Interviewer: What is the starting design, and how does it sit?

The target is a DUF1573 domain-containing protein from a Candidatus Rokubacteria bacterium: MSVMLIGLAMLAPASARGLAQTALARAEAQQAPGVRVEVRELKRTSGDTLTLRAVVVNDSDQKFKVAEGTSLSVPRIYLLDTANRRKYTVVRDEKAKCICSPSPMVKAKSRAEIWAKFGAPPEGVQKLTVVIPQFAPLENVPIRQ

The binder is an antibody Fv: VH: QVQLVQSGAEVKKPGSSVKVSCKASGGSIRIYPLSWVRQAPGQGLEWMGWIFSADDYTNYAQKFQGRVIITADESSNTAYMELNSLKSEDTAVYYCAKTEPERVGTGYQGSENRLDIWGQGTMVTVSS VL: DIVLTQTPLSLPVSLGDQASISCRSSQSLLDPNVLSELHWYLQKPGQSPKLLIYKISNRASGVPDRFSGSGSGTDFTLKISRVEAEDLGVYFCSQTTLDGRLTFGAGTKLELK

Designer: All structures and binding outcomes here are predictions, with no measurements behind them. Numbering runs sequentially along each chain. Heavy CDR3 follows the target's loop from T89 to D93, while heavy CDR2 meets P75, R76 and R92. The light chain covers strand residues Y78, L80, R85 and K87.

Interviewer: What happens with heavy D to N at position 55 and light L to F at 29?

Designer: Computed binding goes down, and the complex cannot be placed reliably. Heavy D55 lies against target P75 and forms a salt bridge with R92, which neutral asparagine cannot make. Light L29 has no stable contact, so I suspect the lost charge, though either edit could be responsible.

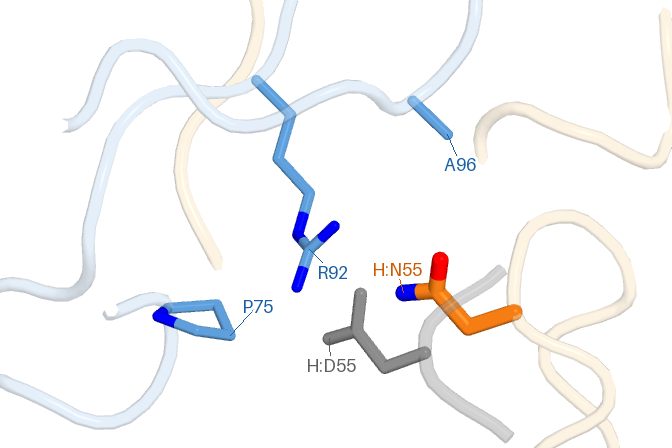
Heavy D to N at 55 near target P75 and R92, with the old side chain gray, the new orange and the target blue. Here and below, any dashes link polar atoms that lie close in one sampled model; only those that persist from model to model count as bonds in the text.

Interviewer: And heavy D to Y at 55, with light L to I at 98?

Designer: Computed binding goes down sharply, again without a trustworthy pose. Tyrosine replaces the charge facing target R92 with bulk. Isoleucine might also fit differently where light L98 rests on target Y78 and L80.

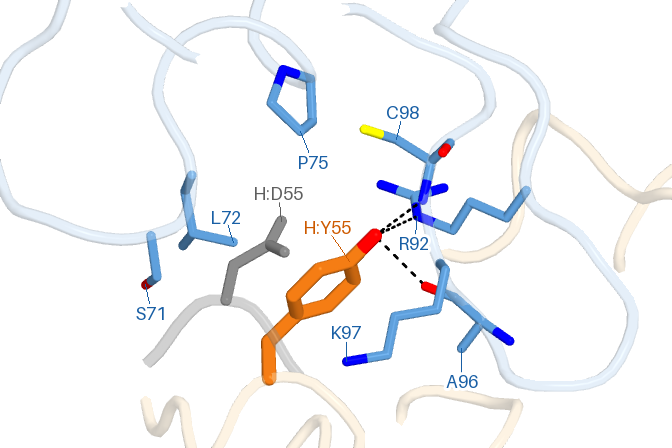
Heavy D to Y at 55, with target P75, R92 and A96.

Interviewer: How about heavy G to P at 110 and light L to V at 29?

Designer: Computed binding goes up a lot, making this variant the current lead. Proline keeps the backbone hydrogen bond to target T89 and adds contact with R92, perhaps stiffening the loop. Light V29 gains a backbone hydrogen bond to target R85, though light I56 loses contact there. Heavy Q109 now bonds to the target's T89 backbone, and heavy D55 rests against R76. Both edits carry forward, with their shares unknown.

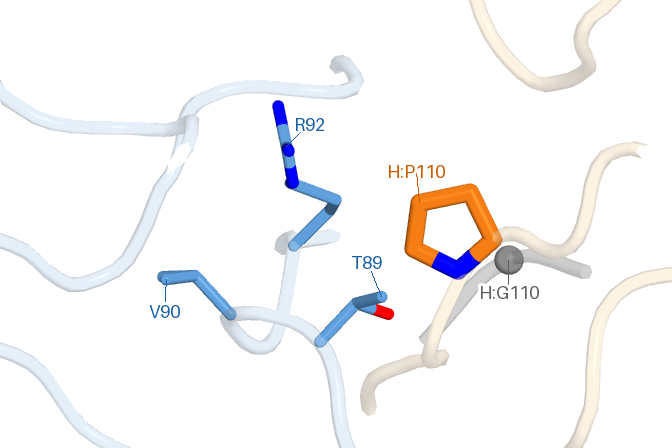
Heavy G to P at 110, with target T89, V90 and R92.

Interviewer: What about heavy Y to Q at 57 and light L to F at 35?

Designer: Computed binding holds level, so the current lead stays. Glutamine only grazes target R76, where tyrosine lay against it, and heavy D55 trades its R76 salt bridge for a backbone hydrogen bond. Light 35 shifts from target K87 to R86.

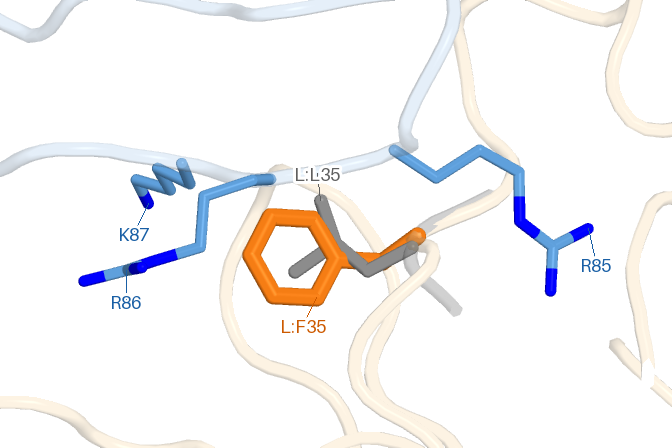
Light L to F at 35, with target R85, R86 and K87.

Interviewer: Heavy I to L at 31, together with heavy P to V at 110?

Designer: There is no real change in computed binding. Leucine settles against target K95 and A96, improving on isoleucine's glancing contact, and heavy E112 pairs with R76. Valine, though, loses the T89 bond and loosens on R92. Gains and losses may cancel.

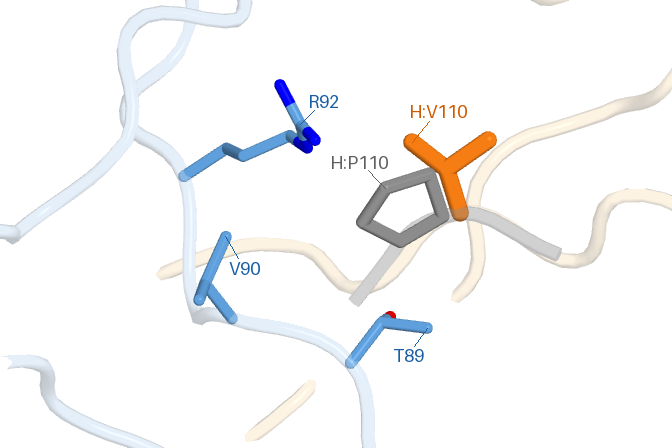
Heavy P to V at 110, with target T89, V90 and R92.

Interviewer: Suppose heavy D goes to S at 55, and light V to I at 29?

Designer: Computed binding goes down steeply, and the placement becomes uncertain. In the current lead, heavy D55 bridges target R76 and R92, which short, uncharged serine cannot do. That seems the likelier cause, although isoleucine could disturb light 29's backbone bond to target R85.

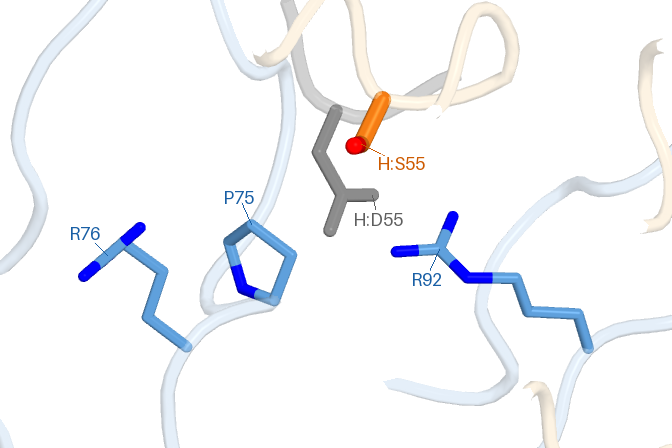
Heavy D to S at 55, with target P75, R76 and R92.

Interviewer: In the light chain, what of L to I at 30 and L to M at 35?

Designer: Computed binding stays about the same. Isoleucine brushes target R85 just as leucine does. Flexible methionine leaves target K87 for T82 and R85, apparently an even exchange.

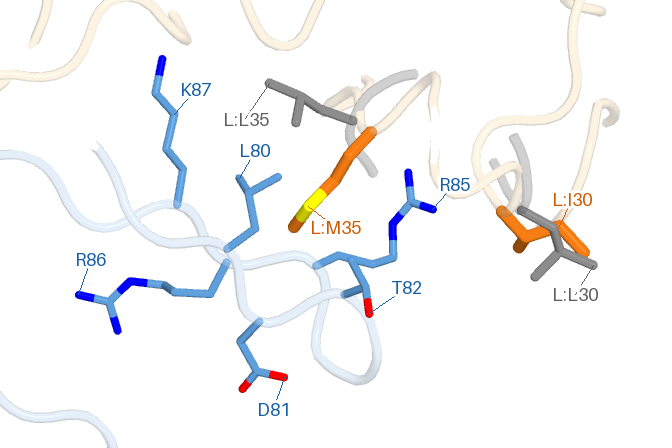
Light L to I at 30 and L to M at 35, old binder overlaid on the new pose, with target T82, R85 and K87.

Interviewer: And in the heavy chain, R to N at 30 with F to W at 52?

Designer: Here computed binding goes down. Heavy R30 bonds to the target's K95 backbone and leans on A96, whereas shorter asparagine hardly reaches either. Tryptophan still meets target R92, but heavy D55 loses packing against R76, and heavy Q109 loses its T89 bond. Lost reach or extra bulk could explain it.

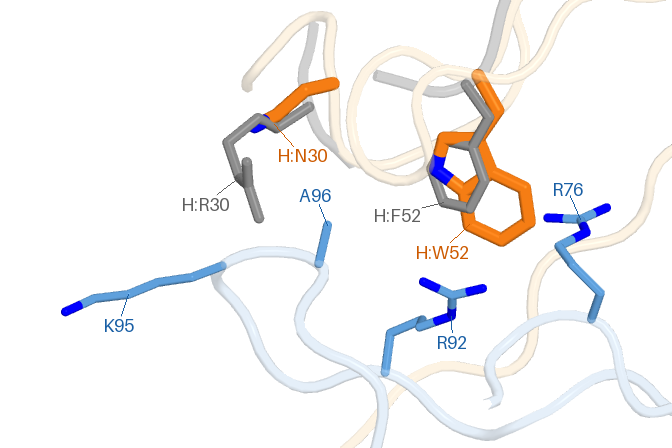
Heavy R to N at 30 and F to W at 52, with target R76, R92, K95 and A96.

Interviewer: What do heavy G to L at 107 and heavy Q to E at 109 do?

Designer: Computed binding goes up, and this becomes the current lead, keeping both edits. Where glycine only skims the target, leucine nestles against V91, R92 and I99. Glutamate gives up V91, keeps the T89 bond and adds a salt bridge to R86. Heavy E112 also pairs with target R76. Hydrophobic filling and charge pairing may both help.

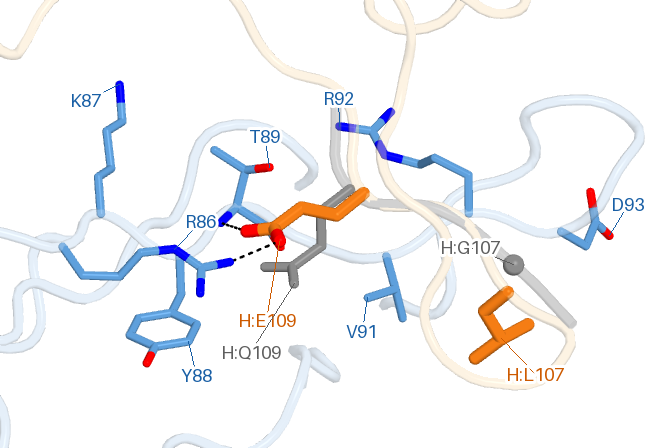
Heavy G to L at 107 and Q to E at 109, with target R86, T89, V91 and R92.

Interviewer: How does heavy P to Q at 110 fare with light V to S at 29?

Designer: Computed binding is essentially unchanged. Both positions lose their backbone bonds, to target T89 and R85 respectively, while heavy F52 gains contact with A96. The contacts don't explain this tolerance, but neither proline nor valine looks indispensable in the current lead.

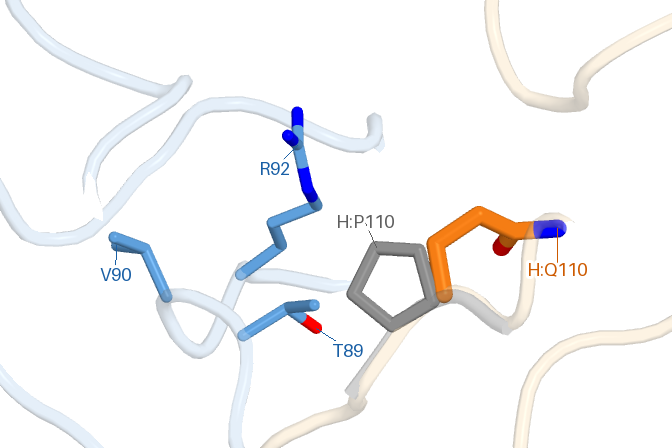
Heavy P to Q at 110, with target T89, V90 and R92.

Interviewer: Heavy V to Y at 104, plus light L to S at 35?

Designer: With these, computed binding goes down. Tyrosine keeps target V91 and G119 and adds a hydrogen bond to R86. But serine gives up leucine's contact with K87, scarcely reaching R85, and heavy E112 loses its R76 bridge. Light 35 may need a larger hydrophobic side chain, or tyrosine may unsettle the heavy loop.

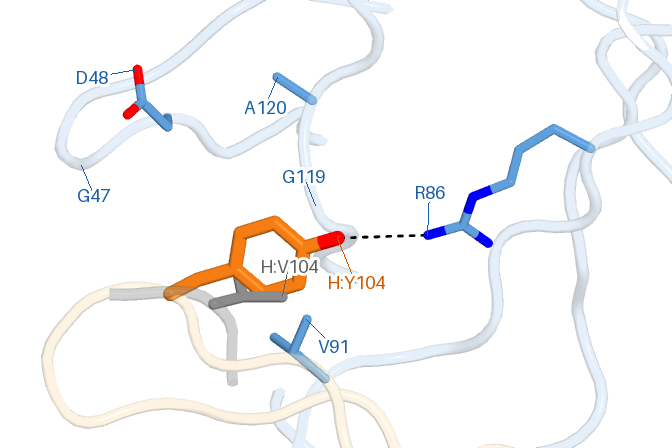
Heavy V to Y at 104, with target R86, V91 and G119.

Interviewer: What about heavy F to L at 52 and light L to E at 35?

Designer: Computed binding goes down. Leucine only brushes target R92, perhaps for want of a flat ring to lay against the arginine. Glutamate moves from target K87 to R85 without forming a salt bridge, so nearby positive charge doesn't guarantee an acid a partner.

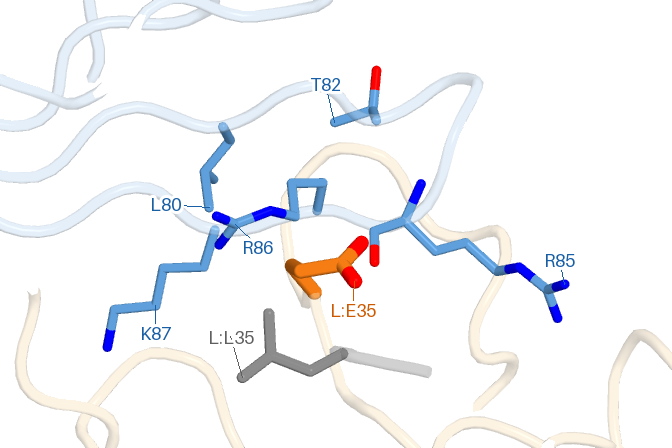
Light L to E at 35, with target R85, R86 and K87.

Interviewer: And light V to Q at 29 with light D to W at 31?

Designer: Computed binding barely moves. Both backbone bonds to target R85 disappear, while tryptophan finds P137, possibly compensating.

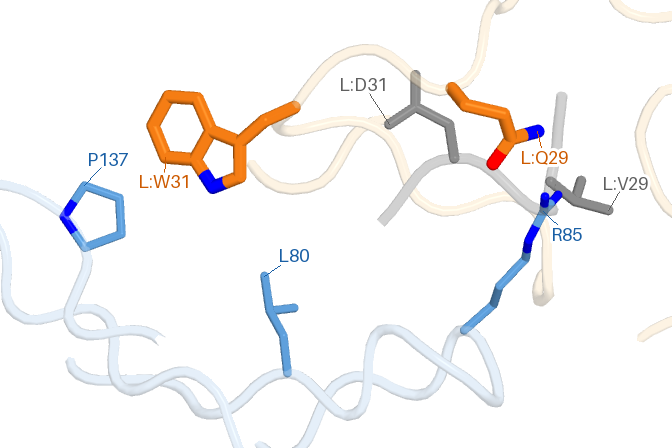
Light V to Q at 29 and D to W at 31, old binder overlaid on the new pose, with target R85 and P137.

Interviewer: What about heavy F to L at 52 with heavy D to L at 55?

Designer: Computed binding goes down heavily, and the pose shifts. Heavy L52 loses target R92, and heavy L55 merely grazes L72, with both arginine bridges gone. Heavy Y57 leaves target R76, and heavy E112 loses its bridges to R76 and K87. The ring and acid together seem to anchor this side.

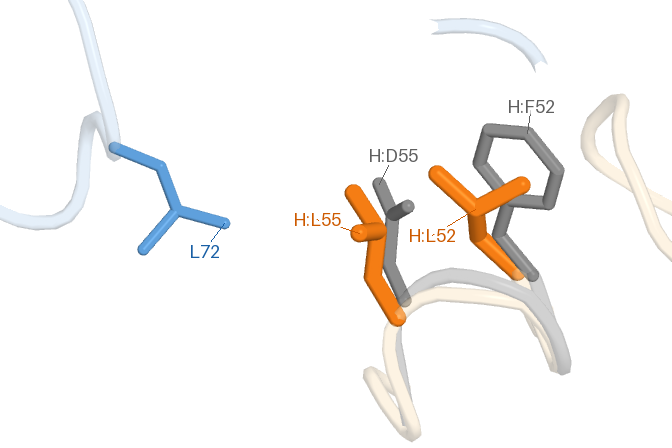
Heavy F to L at 52 and D to L at 55, old binder overlaid on the new pose, with target L72.

Interviewer: Which design comes out best overall?

Designer: The current lead, with heavy L107, E109 and P110 and light V29. Its computed binding is far above the start, and its interface is confidently predicted.

Its sequence is: VH: QVQLVQSGAEVKKPGSSVKVSCKASGGSIRIYPLSWVRQAPGQGLEWMGWIFSADDYTNYAQKFQGRVIITADESSNTAYMELNSLKSEDTAVYYCAKTEPERVGTLYEPSENRLDIWGQGTMVTVSS VL: DIVLTQTPLSLPVSLGDQASISCRSSQSVLDPNVLSELHWYLQKPGQSPKLLIYKISNRASGVPDRFSGSGSGTDFTLKISRVEAEDLGVYFCSQTTLDGRLTFGAGTKLELK

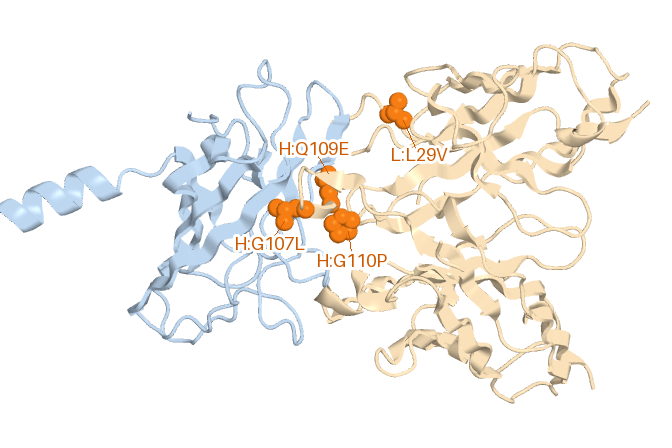
The whole final complex, target pale blue and binder pale orange, with side chains that differ from the start as orange spheres.

Interviewer: So what does this target want from a binder?

Designer: The predictions favor well-placed acids facing its basic residues: heavy D55 between R76 and R92, heavy E109 at R86, and heavy E112 at R76 and K87. They also favor heavy F52 against target R92, hydrophobic heavy V104 and L107 around V91, and heavy CDR3 backbone bonds to T89 and R92. Light 35 suits a sizeable hydrophobic residue, while light 29 and heavy 110 accept some variety.

Above all, avoid removing the acid at heavy 55, since every variant without it loses computed binding. Be wary of replacing heavy F52, shortening heavy R30, or putting serine or glutamate at light 35. All edits come in pairs, so these single-position preferences remain inferences.